# A helical minibinder against a Roseateles GGDEF protein

The target was a GGDEF domain-containing protein from Roseateles, possibly one domain of a longer chain.

Target sequence: MGLQLSRHVARSRRQGSRLTVIWIEAALHARRGAPWPDGAREALMQALSRRLRNRVRGSDEVLQVGDDSFAVVLPLAGVAEAVLIEERLQQALRGSYGVDGMLMQSALHMGSATFPDVGRSGLELAALARHNCLAAHAAVRLVPA

The site centred on the target helix running from V79 to Q91, where nonpolar V79, A80, V83 and L84 lay among acidic E81, E86 and E87. The target's R94, S112 and A136–V140 stretch flanked it. The starting binder had 77 residues, forming an N-terminal loop and two helices.

Starting design: SPPFVFSDAGLRRAYERHLERQLERLRRIERELERQAAGGDGRAAQLLSELRQLRRKVERELAALRAERRRRERRAR

Backbone model:
Amino acid sequence: MGLQLSRHVARSRRQGSRLTVIWIEAALHARRGAPWPDGAREALMQALSRRLRNRVRGSDEVLQVGDDSFAVVLPLAGVAEAVLIEERLQQALRGSYGVDGMLMQSALHMGSATFPDVGRSGLELAALARHNCLAAHAAVRLVPA
Amino acid sequence: SPPFVFSDAGLRRAYERHLERQLERLRRIERELERQAAGGDGRAAQLLSELRQLRRKVERELAALRAERRRRERRAR
């Protein structure tokens, strides 16, 4: 991830263009008390990865950056484009998934950062996008069931 | 213990709050684009039109979710 993102930032700096990173965290939901089947998380992440890749342009990159996390790299996308794309992805990815005969629901938390509006390096840009994703998650506090 | 435990009601509330956050974000970005479009920026005018359309969609969806939540709360009493 770091090397790919550094290349994108360098290109955007040379071209004077905007670059957006969207950080995505999947929060999985199954029936209360039910154990996760072996491999179910990986299968859901693969399904999410396929949907993400089908909803972006060829110039965009989708990177799995953690067990439950993706980074989407969007060249030539500013702050306005970031919010449009973020909502498009949210709508495309939220909902129920059939995984190994089990119906699972996913809630997605997203945050973005746009170069050069914020951040000077690929690492900093990714860290800011992740920070915004986690801040969005924390701001959405749930009352216990 | 896990950091979050979600119920079906919790998932609905989480999505509702996501839409609230996005609505505030959209309003801020629209204000900036309005200034740019007034200065003659054609790309800004195009994006402003798209963002206004999205904002109206978000507003409708948020209103529907709030109404549904209130109905569910009444039935649960």
């Amino acid at each position: 991830m770091g090397l790919q993102l550094s290349r994108h930032v360098a290109r955007s700096r040379r071209q004077g263009s905007r670059l957006t990173v969207i950080w995505i965290e999947a929060a999985l939901h199954a029936r209360r008390g039910a154990p996760w089947p072996d491999g179910a998380r990986e299968a859901l992440m693969q399904a999410l990865s396929r949907r993400l890749r089908n909803r972006v342009r060829g110039s965009d990159e989708v990177l799995q950056v953690g067990d439950d996390s993706f980074a989407v790299v969007l060249p030539l996308a500013g702050v306005a484009e970031a919010v449009l794309i973020e909502e498009r992805l949210q709508q495309a990815l939220r909902g129920s998934y059939g995984v190994d005969g089990m119906l699972m629901q996913s809630a997605l938390h997203m945050g973005s950062a746009t170069f050069p509006d914020v951040g000077r390096s690929g690492l900093e840009l990714a860290a800011l996008a992740r920070h915004n994703c986690l801040a969005a998650h924390a701001a959405v506090r749930l009352v216990p069931a | 213990s896990p950091p979050f435990v979600f119920s079906d009601a919790g998932l609905r509330r989480a999505y509702e709050r996501h839409l609230e956050r996005q609505l505030e974000r959209l309003r801020r970005i629209e204000r900036e684009l309005e200034r740019q479009a007034a200065g003659g920026d054609g790309r800004a005018a195009q994006l402003l039109s798209e963002l206004r359309q999205l904002r109206r969609k978000v507003e409708r969806e948020l209103a529907a979710l709030r109404a549904e939540r209130r109905r569910r709360e009444r039935r649960a009493r």

All structures here were predicted, and each change in binding reflects a calculation, not a measurement. Each mutant was built on and compared with the current lead, initially the starting design.

## Helix 1 and the R94 edge

Y15F/L19F/R21H/E61K was predicted to impair binding severely. Binder Y15 had hydrogen-bonded to target Q91 and rested against R94, whereas F15, lacking the hydroxyl, held neither. F19 and H21 made no lasting contact, and K61 put a positive charge near target R94. The binder shifted, and its H18 and Q22 lost their hydrogen bonds to target E87. Charge repulsion may have contributed, but no swap was isolated.

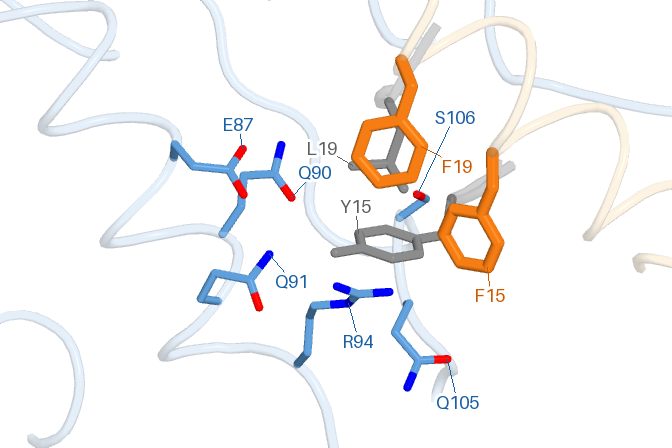
Y15F and L19F near target E87, Q91 and R94, with old side chains in gray, new ones in orange and target residues in blue. In every panel, a dashed line is a polar contact in that particular model; the text counts only contacts that most of the models share.

Predicted binding was weaker with F4L/L11T/H18S/R43N. The shorter binder side chains S18 and N43 gave up a hydrogen bond to target E87 and a salt bridge to E81, respectively. T11 left target H29, and L4 lay against R94 where F4 had met H137. In the altered pose, binder K57 paired with target E87, apparently too little to compensate.

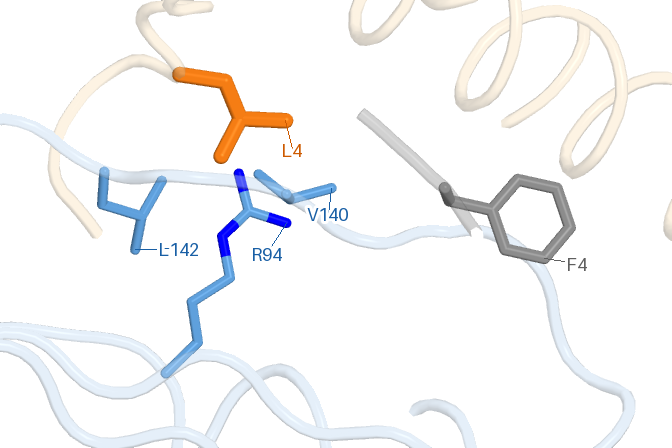
F4L with target R94, V140 and L142, the old binder overlaid on the new pose.

R21V was predicted to improve binding and became the current lead. Binder R21 had only grazed target A136 and A139, and V21 made no steady contact. The gains came elsewhere, as binder Y15 hydrogen-bonded to target R94 and binder E61 formed a salt bridge with it. Removing a long, little-used arginine may have let the binder settle differently.

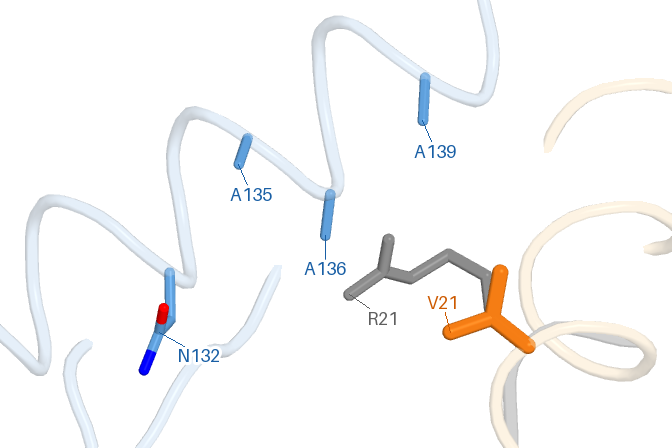
R21V beside target N132, A135, A136 and A139.

## The central patch and the N-terminal loop

R25H/L33Q/E50H/K57R weakened predicted binding sharply, leaving no reliable pose from which to read new contacts. In the current lead, binder R25 lay across target V83, salt-bridged E86 and hydrogen-bonded to S112, a combination the shorter, mostly neutral histidine would struggle to reproduce. Binder L33 and E50 had also covered target A80 and L84, so the blame could not be assigned.

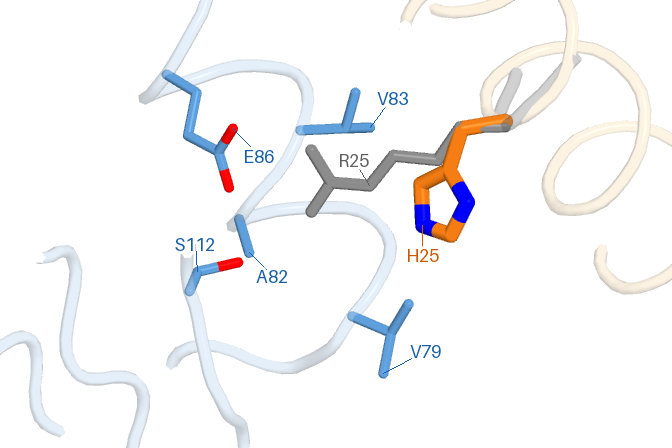
R25H near target V83, E86 and S112, the mutant overlaid on the earlier pose.

P3K left predicted binding essentially unchanged and was not kept. Neither side chain at this binder loop position held the target. The hydrogen bond from binder Y15 and salt bridge from E61 to target R94 both disappeared, suggesting that those links alone did not explain the benefit of R21V.

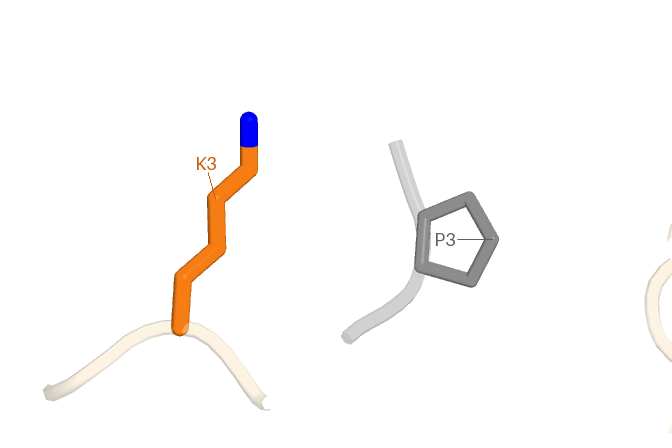
P3K, the old binder overlaid on the new pose, with no target residue close enough to draw.

With H18L, predicted binding was much weaker. Histidine at this helix 1 position had hydrogen-bonded to target E87 and touched Q90. Leucine, unable to form that bond, met target V140 instead, and the binder moved. Its K57 gained a salt bridge to target E87, but Y15, R17 and L51 lost their packing against target R94, V140 and V83, respectively. In this background, the new nonpolar contact apparently did not repay those losses.

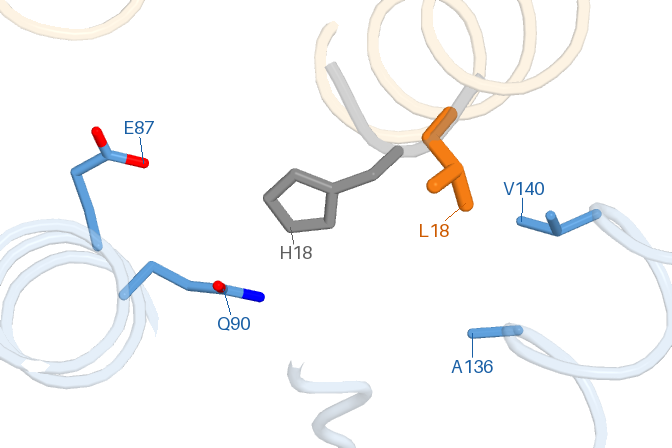
H18L among target E87, Q90, A136 and V140.

G10A made no appreciable difference to predicted binding and was set aside. Alanine generally suits a helix better than glycine, but neither engaged the target from this spot early in helix 1. Binder F6 picked up a contact with target S106, without evident benefit.

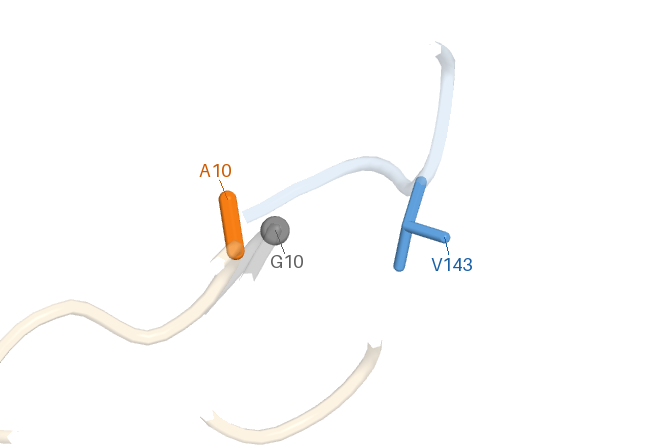
G10A near target V143.

## Helix 2 and its neighbours

L47I was predicted to impair binding greatly. Binder L47 had packed against target A80 and E81, while I47 kept only E81. A turn away, binder L51 lost its hold on target A80, V83 and L84. Isoleucine branches closer to the backbone than leucine, and that shape probably disturbed how helix 2 sat on the nonpolar patch.

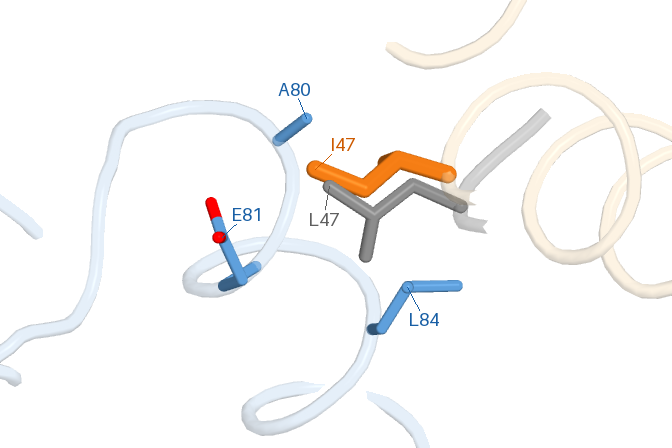
L47I against target A80, E81 and L84.

E61N also weakened predicted binding. Binder E61 had formed a salt bridge with target R94, whereas the shorter, neutral asparagine found no partner, and the pose changed. An acid seemed useful here, although P3K had lost the same bridge without penalty.

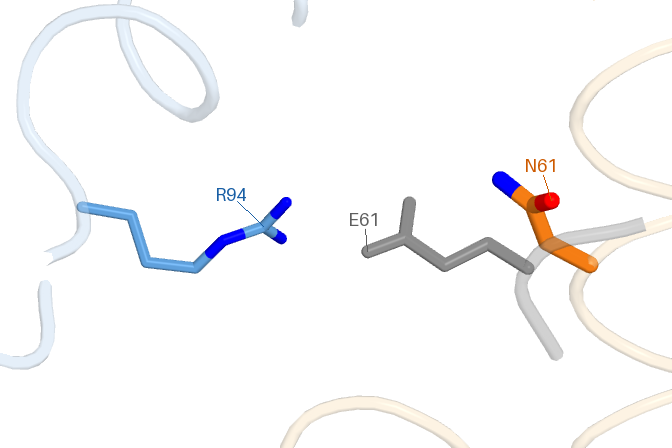
E61N beside target R94.

Predicted binding fell steeply for F4M/L33P/E50D/L54F. Binder M4 lost the contacts F4 now made with target R94 and G95, and P33 only brushed target A80, where leucine had packed. D50 retained target L84, and the larger F54 added V83 to L84 and E87. The binder shifted, taking its Y15 away from target R94. Proline inside helix 1 was a plausible culprit, but was not tested alone.

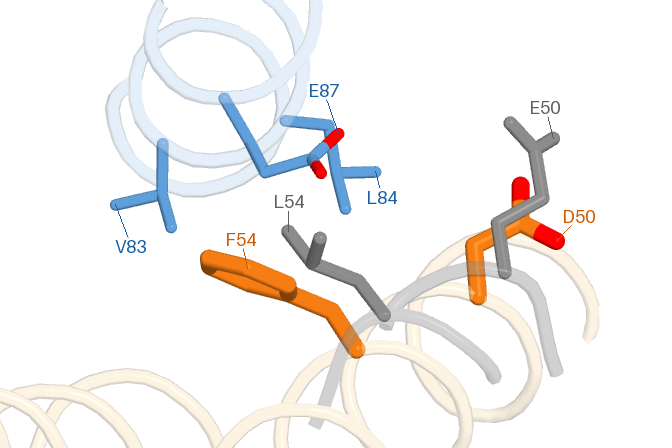
L54F and E50D against target V83, L84 and E87.

## The start of helix 1 and the core

F6L/L11I/A14E/K57I was predicted to impair binding. Binder L11 had packed against target H29 and A107, and I11 reached neither. L6 met target L142 in place of A107, E14 merely skimmed H137, and I57 lost a faint contact with Q91. The binder moved and lost its polar links to target R94, with no single swap clearly responsible.

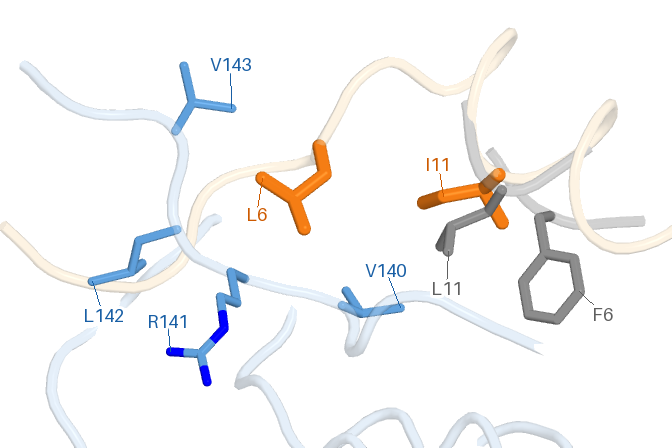
F6L and L11I near target V140, R141, L142 and V143, the old binder overlaid on the new pose.

Y15H gave weaker predicted binding. Binder H15 still lay against target R94 but lacked tyrosine's hydrogen bond to it. Since P3K had shed that bond harmlessly, the smaller ring may also have mattered.

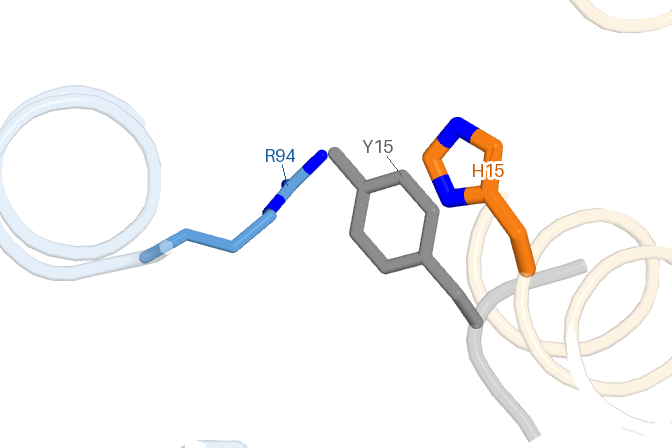
Y15H against target R94.

For D8L/R25Y/L47K/E50V, predicted binding was far weaker, and no dependable pose emerged. Binder D8 had made no lasting contact, but the other swaps struck the core. Y25 removed the charge that paired with target E86, K47 introduced a charge where leucine had covered A80, and V50 shortened the side chain over L84. Any of these could have contributed.

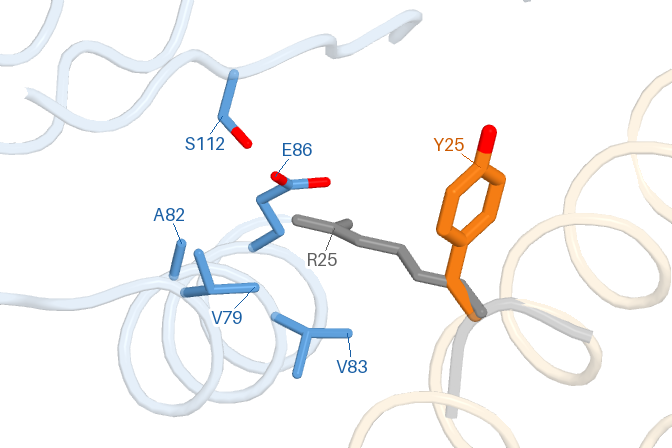
R25Y near target V83, E86 and S112, the mutant overlaid on the earlier pose.

L11E was predicted to weaken binding. Glutamate did not take over leucine's packing against target H29 and A107. The binder slid, its R17 leaving target V140 and its H18 leaving E87 and Q90. Binder L11 may have helped hold this particular pose.

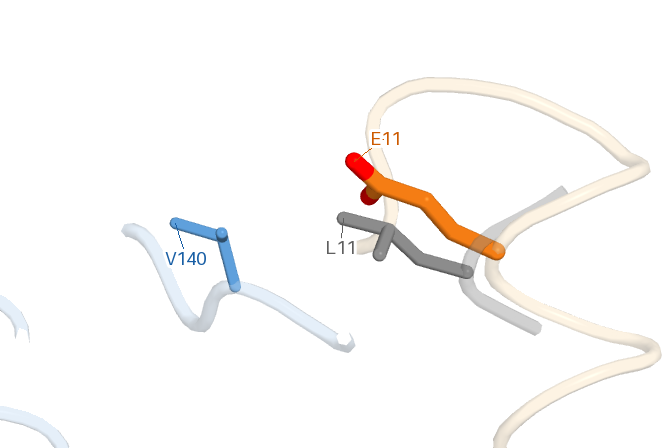
L11E near target V140, the old binder overlaid on the new pose.

V5T/D8E/A14T/L26W brought a large drop in predicted binding despite new contacts. Binder E8 salt-bridged target R31, T14 packed against V140, and W26 reached E87 as well as V83, while T5 lost a glancing contact with Q105. However, the pose shifted, binder R25 came off target V83, and binder L51 came off A80 and V83. The bulky tryptophan may have crowded its neighbours off the patch.

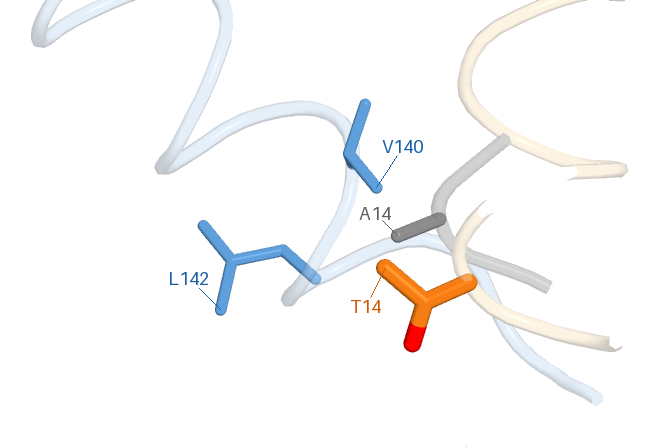
A14T near target V140 and L142.

L11Q/H18L/Q22K/L51I was predicted to improve binding and became the current lead. Binder K22 replaced glutamine's hydrogen bond to target E87 with a salt bridge, and K57 paired with the same glutamate. L18 packed against target A136 and V140, while I51 kept A80 and L84 but not V83. In the shifted pose, Q11 held nothing, and binder P3 lay against target R94 as Y15 left it.

H18L alone had been strongly unfavorable, so its effect depended on the accompanying swaps. Perhaps K22 satisfied target E87 well enough to make the histidine dispensable, but no mutant isolated that pairing.

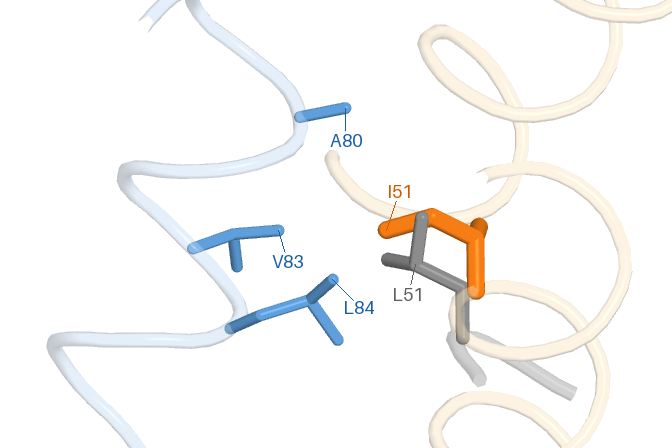
L51I against target A80, V83 and L84.

## What the target wants

The best design overall carried L11Q/H18L/R21V/Q22K/L51I. Its modelled interface was confident, and its predicted binding was stronger than the starting design's.

Final design: SPPFVFSDAGQRRAYERLLEVKLERLRRIERELERQAAGGDGRAAQLLSEIRQLRRKVERELAALRAERRRRERRAR

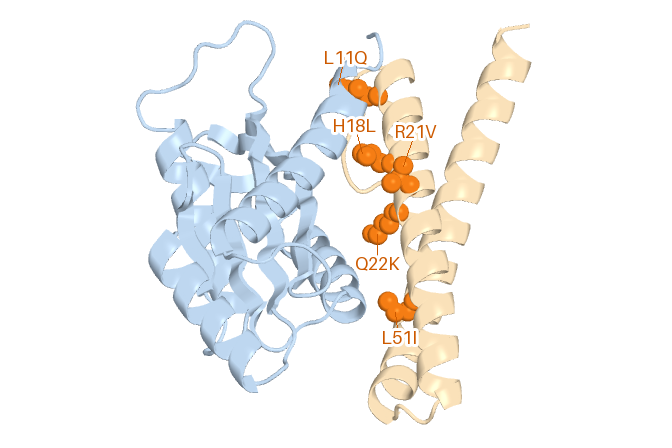
The whole final complex, with the target pale blue, the binder pale orange and side chains that differ from the start as orange spheres.

The predictions favored medium-sized aliphatic side chains over the target's V79, A80, V83 and L84 patch, supplied by binder L26, I29, L33 and I51, with E50 also covering L84. Binder L47 and L54 packed against target E81 and E87. Shape mattered, since even isoleucine was poorly tolerated at binder position 47.

Around that patch, they favored long, positive side chains facing the target's acids: binder R25 for E86 and S112, R43 for E81, and K22 and K57 for E87. Leucine at binder position 18 suited target A136 and V140 only alongside other swaps, and valine outperformed arginine at 21. Binder L11, Y15 and E61 appeared to support the earlier pose but made no steady contact in the final one.

The modelling argued against removing binder H18's hydrogen bond to target E87 without other changes. More tentatively, because these swaps came in groups, it argued against replacing binder R25, putting proline in helix 1, adding bulky aromatics over target V83, or placing a positive charge near target R94.